# Editing a nanobody against a Desulfobacterales antitoxin subunit

The target is the antitoxin subunit of a toxin-antitoxin system from Desulfobacterales.

Target sequence: MSDLIKENFQKILQSLEMIKKRFETIKTPDDFVLSNEGITLLDSISMRLQVVGELLKKIDKHDNTFLNQYPSIEWQQIMRLRDIISHHYDSIDNEIVFDICTNHITKLETAIREILN

Starting nanobody, numbered sequentially along the chain, as is the target: QVQLQESGGGLVQAGGSLRLSCVASGRTDSIEMMVWFRQAPGKERKFVAAILGSMTFYAESVKGRFTISRDNAKNTVHLQMNSLKPEDTAVYYCHSLLRDSSESYWGKGTQVTVSS

The two are predicted to dock like this:
């Protein structure tokens, strides 16, 4: 594994940890939109999700066969996800971000830790 | 262009089940994401479930009760709705987003009515 690929995966893990920490106080999707604190958390988590997608794009551009070694993860969809939601589905952003934080972050984190190990 | 046609709606008692289908035709190979929305009378259209590749996403109010799935061979997306509640009563719309485009398409909707 090249140093660039390893470095970018390490940055992805840092972003996933930031997402998990910022999500700690959110109990329902409405918590993201009912207060200024919630809105700030939604914006900051959304920015981290964008960074994750861009780092994956850098890995794929550097070696377009690397991610194919791990077919259990939907890498192409993850790369595209934040752009799709913000472009077409902004009014449901809190519901989808809540679901990502609840149901998708840990699986991605575990997979990346195994790739780096 | 993409055309979407929903089916499977109807009247069901609380606790019952329905299976919605959305059949896509036209440029179906360019569809990237399929989404179910619902709209109750006098309310805003709300997200229900989405599928992107094999990744699935659910509104918190339906998680554990509804399952979205995709049959690429038939260009069909399904929404299996179990443990239905009166608050699930709405018109359910299928929506598609095309890859590499800002274009998106809506179905005409199918009515789901859950009686107590």
């Amino acid at each position: 594994m090249s140093d660039l690929i390893k470095e970018n995966f390490q940055k992805i893990l840092q972003s996933l940890e930031m997402i998990k920490k910022r999500f700690e106080t959110i109990k329902t999707p409405d918590d993201f939109v009912l207060s200024n604190e919630g809105i700030t958390l939604l914006d900051s988590i959304s920015m981290r999700l964008q960074v994750v997608g861009e780092l994956l794009k850098k890995i794929d551009k550097h070696d377009n066969t690397f991610l194919n070694q791990y077919p259990s993860i939907e890498w192409q969809q993850i790369m595209r996800l934040r752009d799709i939601i913000s472009h077409h589905y902004d009014s449901i952003d809190n519901e989808i971000v809540f679901d990502i934080c609840t149901n998708h972050i840990t699986k991605l984190e575990t997979a990346i830790r195994e790739i780096l190990n | 262009q993409v055309q979407l046609q929903e089916s499977g709606g109807g009247l069901v008692q609380a606790g019952g089940s329905l299976r919605l289908s959305c059949v896509a035709s036209g440029r179906t190979d360019s569809i990237e994401m399929m989404v179910w929305f619902r709209q109750a009378p006098g309310k805003e259209r709300k997200f229900v479930a989405a599928i992107l590749g094999s990744m699935t996403f659910y509104a918190e109010s339906v998680k554990g009760r509804f399952t979205i799935s995709r049959d690429n061979a038939k260009n069909t997306v399904h929404l299996q709705m179990n443990s239905l509640k009166p608050e699930d009563t709405a018109v359910y719309y299928c929506h598609s987003l095309l890859r590499d485009s800002s274009e998106s398409y809506w179905g005409k909707g199918t009515q789901v009515t859950v009686s107590s």

All complexes described here are computer models, and the binding outcomes drawn from them are predictions, not measurements.

## 1. Positions 52 and 57

The first mutant has isoleucine in place of Leu52 and methionine in place of Phe57, both in CDR2. Leu52 lies against the target's Gln77, Leu81 and Ile84, and Phe57 against its Leu81, Ile96, Ile100 and His104.

It ranks far lower than the starting design, and cannot be placed reliably on the target. Both replacements are hydrophobic, which suggests that shape matters at one or both sites.

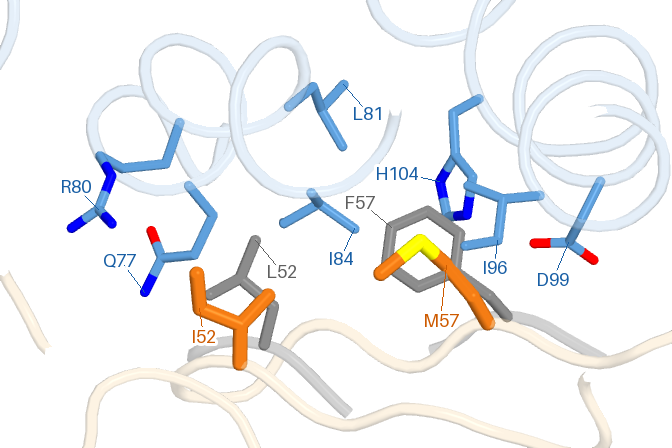
Isoleucine at 52 and methionine at 57 near target Gln77, Leu81, Ile84 and Ile96, with old side chains gray, new ones orange and target residues blue. Throughout, dashed lines are the polar contacts of just the one model drawn; some don't hold up in repeat predictions, and the text doesn't count them.

## 2. Positions 56, 57 and 97

Next come serine in place of Thr56, glutamine in place of Phe57 and, in CDR3, tryptophan in place of Leu97. Thr56 makes a backbone hydrogen bond to target His104, Phe57 covers the hydrophobic patch beside it, and Leu97 touches target His88.

The mutant is far inferior by the score, with no trustworthy binding mode. A polar amide seems a poor match for that patch, although the bulky tryptophan could also contribute.

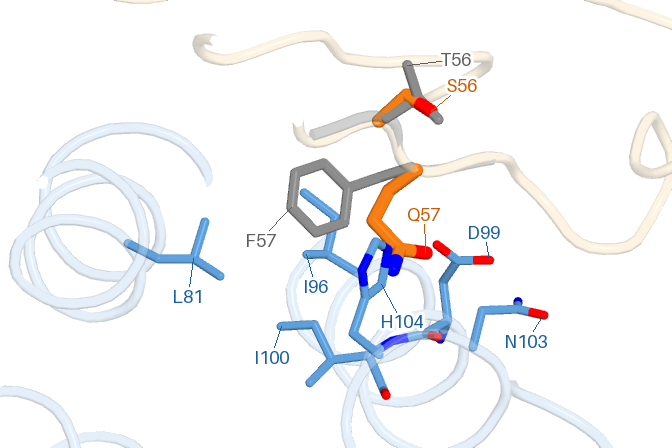
Glutamine at 57 and serine at 56, overlaid on the earlier pose near target Leu81, Ile96, Ile100 and His104.

## 3. Positions 57 and 101

This mutant puts aspartate in place of Phe57, on the same patch, and threonine in place of Ser101, a CDR3 residue with no lasting target contact.

It ranks far lower, and its placement is uncertain. Aspartate is the likelier cause, since it would bring a negative charge to a greasy surface near the target's Asp99.

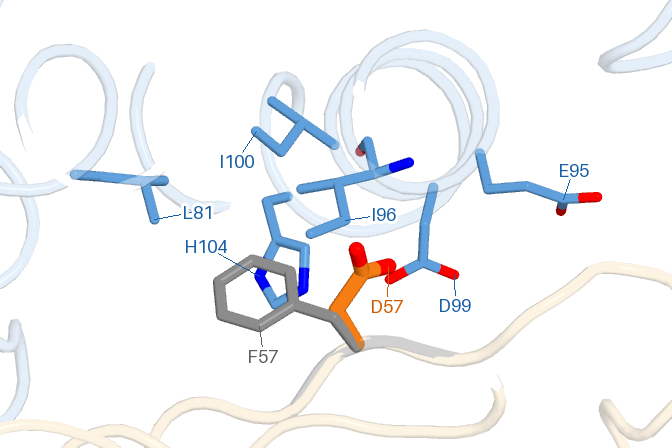
Aspartate at 57, overlaid on the earlier pose near target Leu81, Ile96, Asp99 and Ile100.

## 4. Position 96

The only edit is histidine in place of Ser96, a CDR3 residue that makes no consistent contact with the target.

The mutant ranks higher and becomes the best design so far. The histidine makes no consistent contact either. Elsewhere, the binder's Phe47 trades target Ile92 for Asp93, Met55 reaches target Gln77, and Ser54 loses its backbone hydrogen bond to target Glu74. These changes do not explain the gain, which may be indirect.

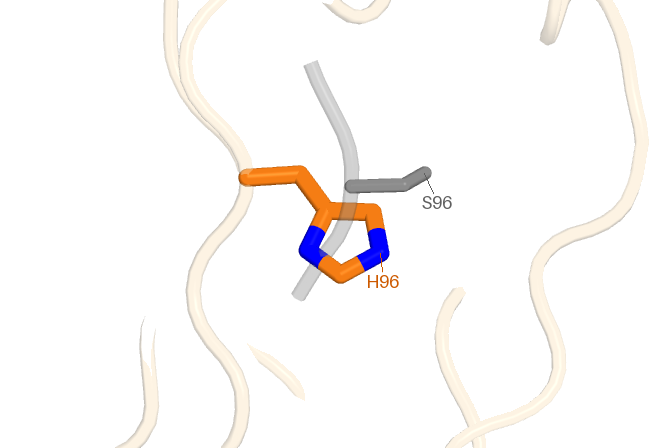
Histidine in place of Ser96, with no target residue close enough to draw.

## 5. Positions 57 and 99

With His96 carried forward, this mutant adds valine in place of Phe57 and glutamate in place of Arg99. The ring now touches target Ile96, Ile100 and His104, while Arg99, in CDR3, sits near the like-charged target Arg80.

By the score it is far inferior, and no dependable complex emerges. Valine may be too short to cover the patch, and any benefit from reversing the charge fails to show.

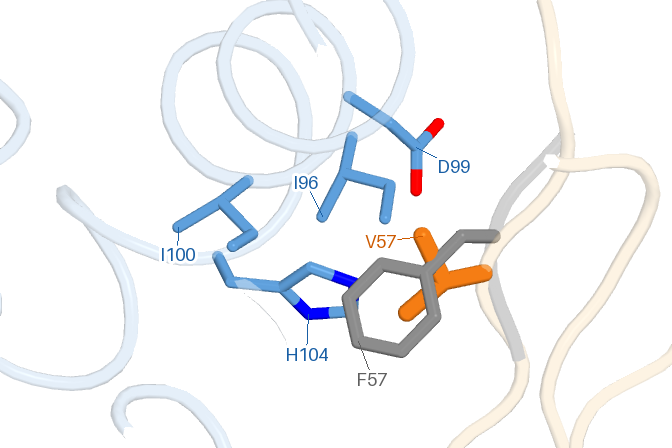
Valine in place of Phe57 near target Ile96, Asp99, Ile100 and His104.

## 6. Positions 52 and 54

Here we have valine in place of Leu52, which rests on target Gln77, Leu81 and Ile84, and asparagine in place of Ser54, which hydrogen-bonds to target Glu74.

The pair ranks far lower, leaving the binding mode unresolved. Like isoleucine, valine branches close to the backbone and may not reproduce leucine's fit, though neither has been tried alone.

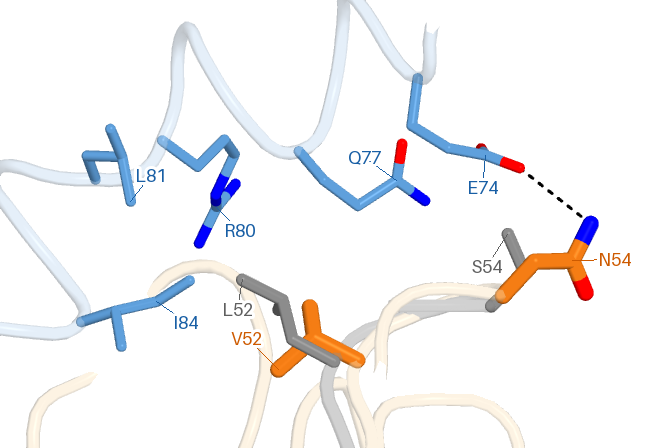
Valine at 52 and asparagine at 54 near target Glu74, Gln77, Leu81 and Ile84.

## 7. Positions 53, 57 and 104

The edits are tyrosine in place of Gly53, asparagine in place of Phe57 and glutamine in place of Ser104. Gly53 grazes target Gln77, Phe57 sits on its hydrophobic patch, and Ser104 brushes target His88.

This mutant is far inferior by the score. It docks differently, with Tyr53 hydrogen-bonded to target Arg48, Asn57 to Asp43 and Gln104 to the backbone of Glu37. These polar contacts apparently do not make up for the original packing.

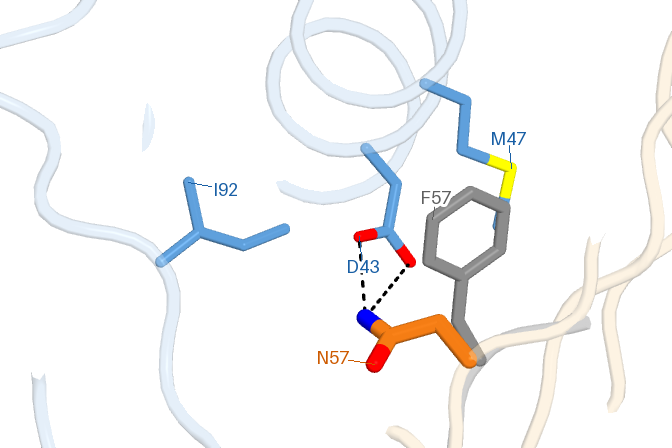
Asparagine in place of Phe57, with the old binder overlaid on the new pose near target Asp43, Met47 and Ile92.

## 8. Positions 53 and 56

This time it is serine in place of Gly53, at the edge of target Gln77, and leucine in place of Thr56, whose backbone bonds to target His104.

The result ranks far lower. Yet Ser53 hydrogen-bonds to target Glu74 and meets Gln77, and Leu56 keeps the backbone bond. The binder's Met55 does lose target His104, but the contacts hardly account for so large a drop. The CDR2 turn may need the flexibility of glycine.

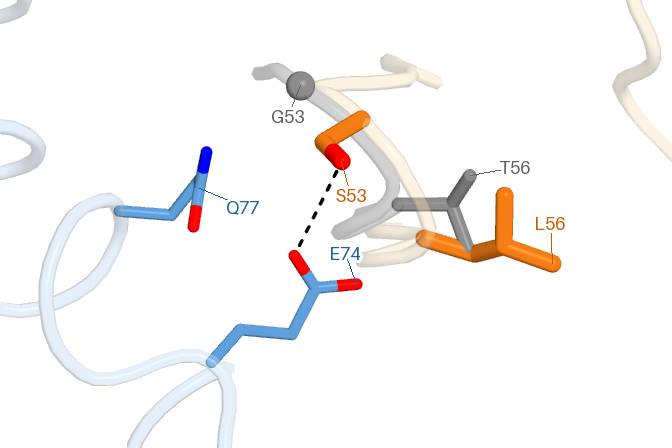
Leucine at 56 and serine at 53, with target Glu74 and Gln77.

## 9. Position 99

Leucine in place of Arg99 removes the positive charge that sits near target Arg80.

The mutant is inferior by the score. Leu99 contacts target Arg80, Asp83 and Ile84, and the binder's Asp100 forms a salt bridge with Arg80. However, the pose shifts, and Glu32 in CDR1 loses both its own salt bridge to Arg80 and its contact with Ile84. The new interactions seem to be worth less than those they displace.

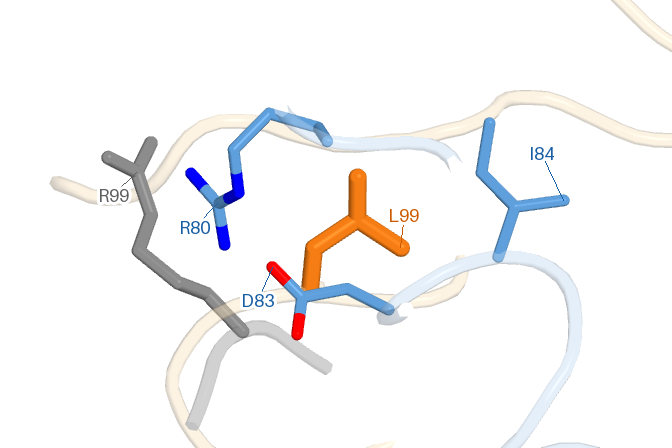
Leucine in place of Arg99 near target Arg80, Asp83 and Ile84.

## 10. Position 58

This mutant has histidine in place of Tyr58, a CDR2 residue that only skims target Asp99.

It ranks about level with the best design so far and is not kept. The histidine is just as peripheral, so the swap probably changes little. The binder's Glu60 is no longer close to the like-charged Asp99, with no evident benefit.

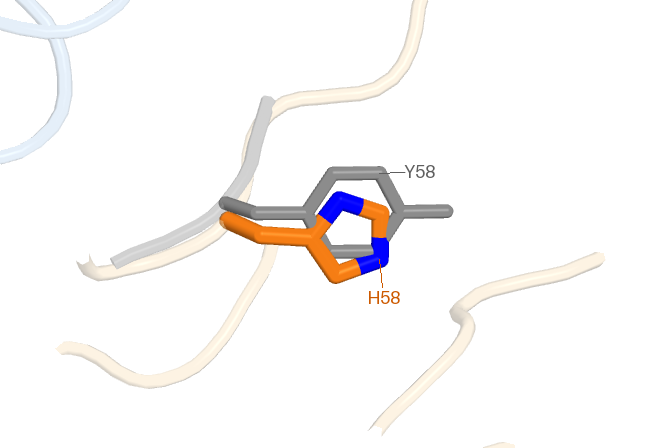
Histidine in place of Tyr58, with no target residue near enough to show.

## 11. Positions 33 and 52

Now we have alanine in place of Met33, in CDR1, and lysine in place of Leu52. Both original residues touch target Ile84, and Leu52 also meets Gln77 and Leu81.

The mutant ranks far lower, and the model finds no convincing placement. Alanine probably leaves Ile84 less covered, while lysine would put a positive charge on a hydrophobic surface near target Arg80.

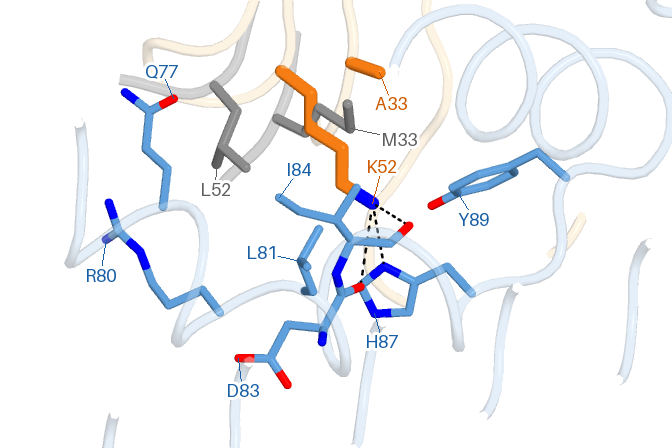
Lysine at 52 and alanine at 33 near target Gln77, Arg80, Leu81 and Ile84.

## 12. Position 104

The edit is tryptophan in place of Ser104, which makes glancing contact with target His88.

By the score, this is inferior. The indole does settle against His88, and the binder's Phe37 and Phe47 gain target Ile92. But Leu98 loses a backbone hydrogen bond to His88, and Glu32 loses target Ile84. The large ring may unsettle its neighbors.

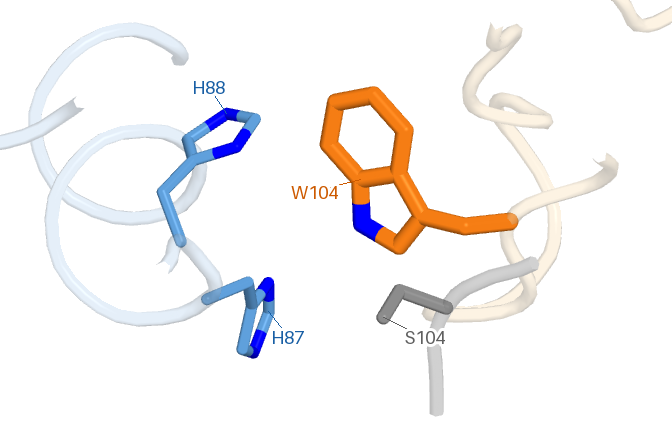
Tryptophan in place of Ser104 beside target His87 and His88.

## 13. Positions 55, 97 and 99

This mutant combines tyrosine in place of Met55, isoleucine in place of Leu97 and isoleucine in place of Arg99. Met55 reaches target Glu74, Gln77, Ile78 and His104, Leu97 touches target His88, and Arg99 is near target Arg80.

It ranks far lower. The pose shifts, Tyr55 retains only Gln77 and His104, and Ile97 moves to target Tyr89. Ile99 sits much as Leu99 did, and the binder's Glu32 again loses target Ile84. Flexible methionine may suit its site better than a rigid ring, but the edits cannot be separated.

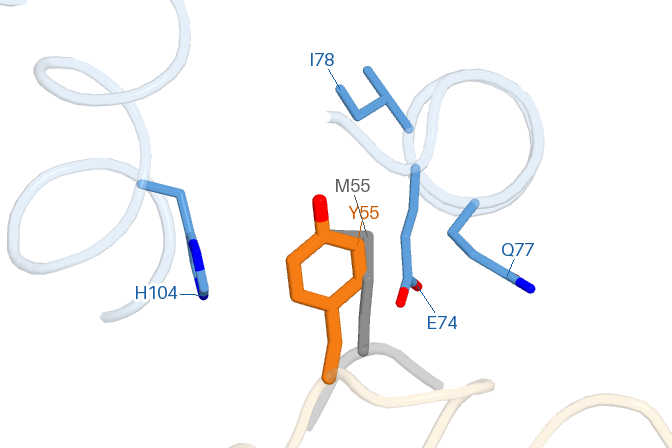
Tyrosine in place of Met55 near target Glu74, Gln77, Ile78 and His104.

## 14. Positions 56 and 97

The edits are proline in place of Thr56, whose backbone bonds to target His104, and histidine in place of Leu97, which lies against target His88.

The mutant is far superior by the score, and both edits are carried forward. Pro56 keeps the backbone bond, presumably through its carbonyl, and His97 touches target Ile84 as well as His88. The binder's Met33, Val35 and Phe37 now gather around target Tyr89. Proline may stiffen CDR2, and the flat imidazole may help Tyr89 seat against the nanobody, but either edit could supply most of the gain.

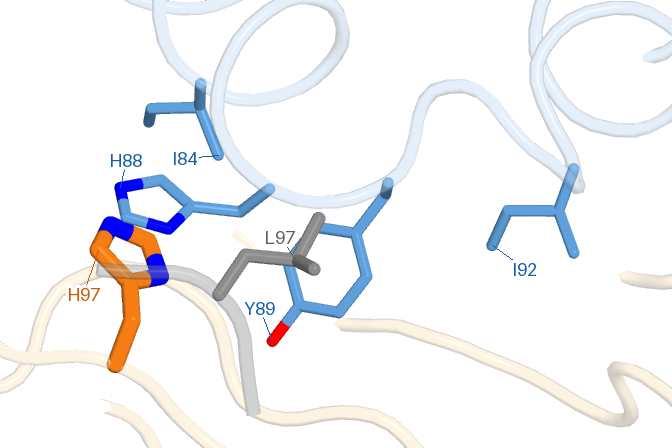
Histidine in place of Leu97 among target Ile84, His88, Tyr89 and Ile92.

## 15. Positions 54, 58 and 96

Next are glutamine in place of Ser54, histidine in place of Tyr58 and the original serine in place of His96. At this stage Ser54 hydrogen-bonds to target Glu74, Tyr58 has a backbone bond to target Asp99, and His96 grazes target Tyr89.

The mutant ranks higher and becomes the best design so far. All the new side chains sit at the margins. The hydrogen bonds from 54 and 58 disappear, while the binder's Glu60 gains a backbone bond to target Glu95. The lost bonds look dispensable, but the contacts give no clear reason for the improvement.

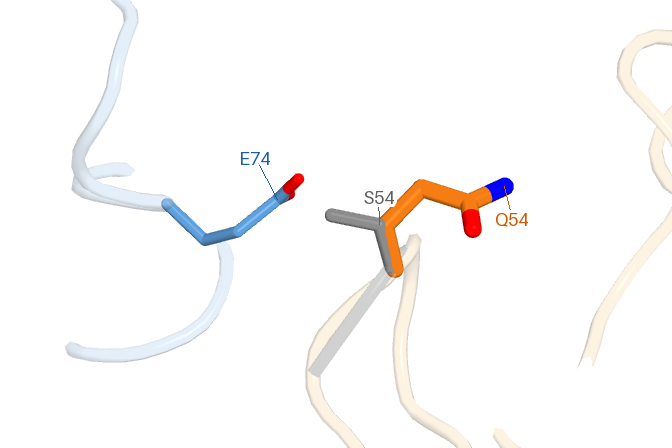
Glutamine in place of Ser54 beside target Glu74.

## 16. Position 33

This mutant has arginine in place of Met33, which now lies against both Ile84 and Tyr89 of the target.

It is far inferior by the score. Arg33 keeps Ile84, reaches target His87 and hydrogen-bonds to Tyr89. Around it, though, the binder's Val35 loses Tyr89, Phe37 loses target Ile92 and Glu32 loses Ile84. The long, charged side chain probably disrupts this hydrophobic cluster.

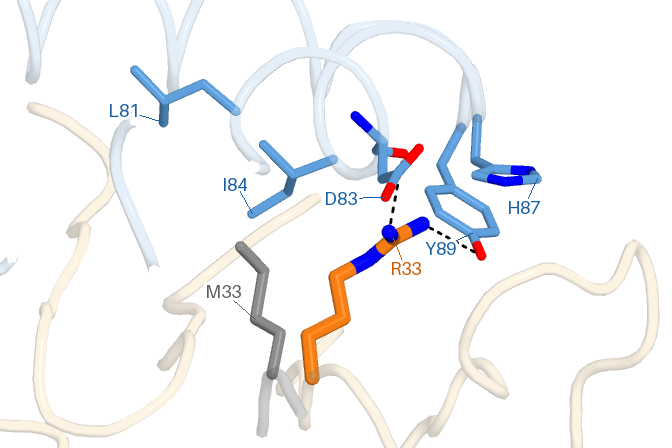
Arginine in place of Met33 near target Ile84, His87 and Tyr89.

## 17. Positions 96 and 101

Here the edits are arginine in place of Ser96, at the fringe of target Tyr89, and glycine in place of Ser101, which by now makes a backbone hydrogen bond to target His88.

The mutant ranks far lower. Arg96 stays marginal, and Gly101 has no lasting target contact. Glycine may loosen CDR3 enough to lose the bond, or arginine may disturb the base of the loop.

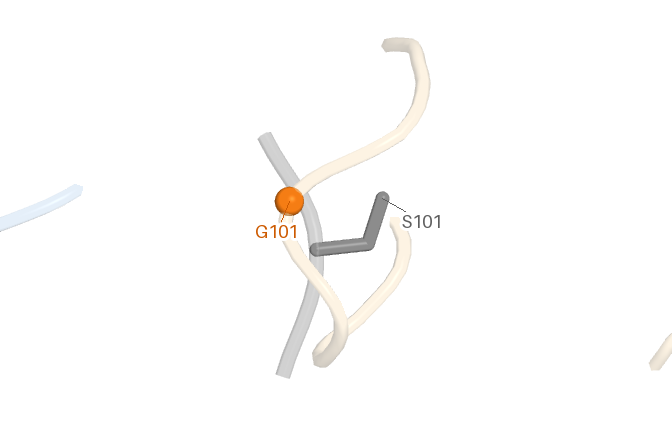
Glycine in place of Ser101, with no target residue in drawing range.

## 18. Positions 56, 57 and 99

This mutant carries aspartate in place of Pro56, leucine in place of Phe57 and asparagine in place of Arg99. Pro56 bonds to target His104 through its backbone, Phe57 spans target Leu81, Ile96, Ile100 and His104, and Arg99 skims target Arg80.

By the score it is far inferior, with no reliable docking. Leucine may cover the patch less fully than the ring, though losing the proline could matter too.

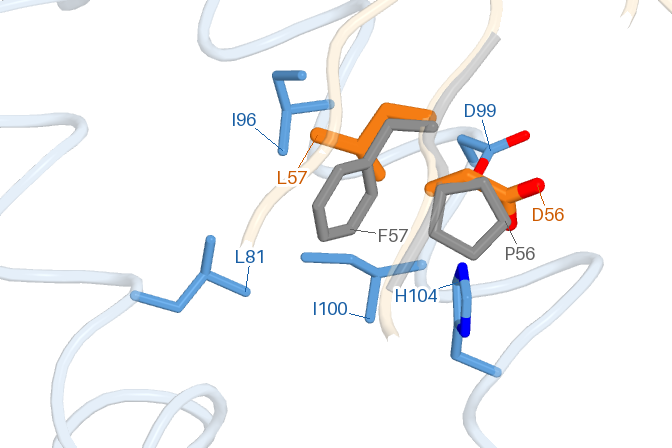
Leucine at 57 and aspartate at 56, overlaid on the earlier pose near target Leu81, Ile96, Ile100 and His104.

## What this target wants from a binder

The best design overall is mutant 15, which ranks far higher than the start and has a confidently modeled interface. It differs from the start by Gln54, Pro56, His58 and His97.

Final sequence: QVQLQESGGGLVQAGGSLRLSCVASGRTDSIEMMVWFRQAPGKERKFVAAILGQMPFHAESVKGRFTISRDNAKNTVHLQMNSLKPEDTAVYYCHSHLRDSSESYWGKGTQVTVSS

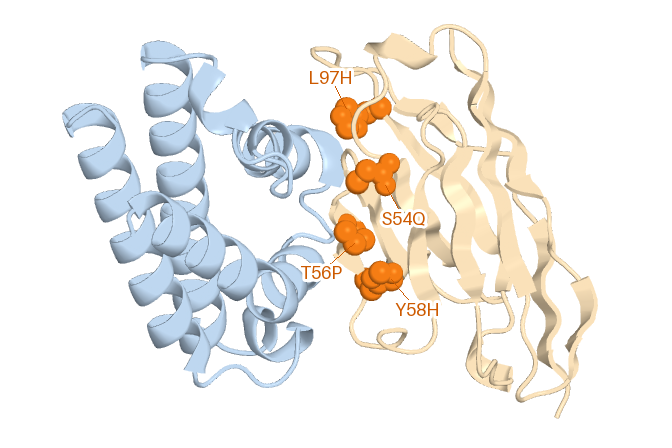
The final complex, with the target pale blue, the binder pale orange and side chains that differ from the start as orange spheres.

The predictions favor close hydrophobic packing by CDR2 against the target's helices: Phe57 on Leu81, Ile96, Ile100 and His104, Leu52 on Gln77, Leu81 and Ile84, and Met55 on Glu74, Ile78 and His104. Every mutant that replaces one of these binder residues ranks far lower, although each also carries other edits.

They also favor nonpolar side chains around target Tyr89 and Ile92, supplied by the binder's Met33, Val35, Phe37 and Phe47. Proline at binder position 56 and histidine at 97 are favored as a pair. Polar contacts complete the modeled interface, linking the binder's Glu32 to target Arg80, His95 to Tyr89, Glu60 to Glu95, Pro56 to His104 and Ser101 to His88.

The predictions argue against smaller or polar replacements for Phe57, arginine at 33, tryptophan at 104 and hydrophobic side chains at 99. A new contact tends not to pay here when it costs the neighboring residues their fit.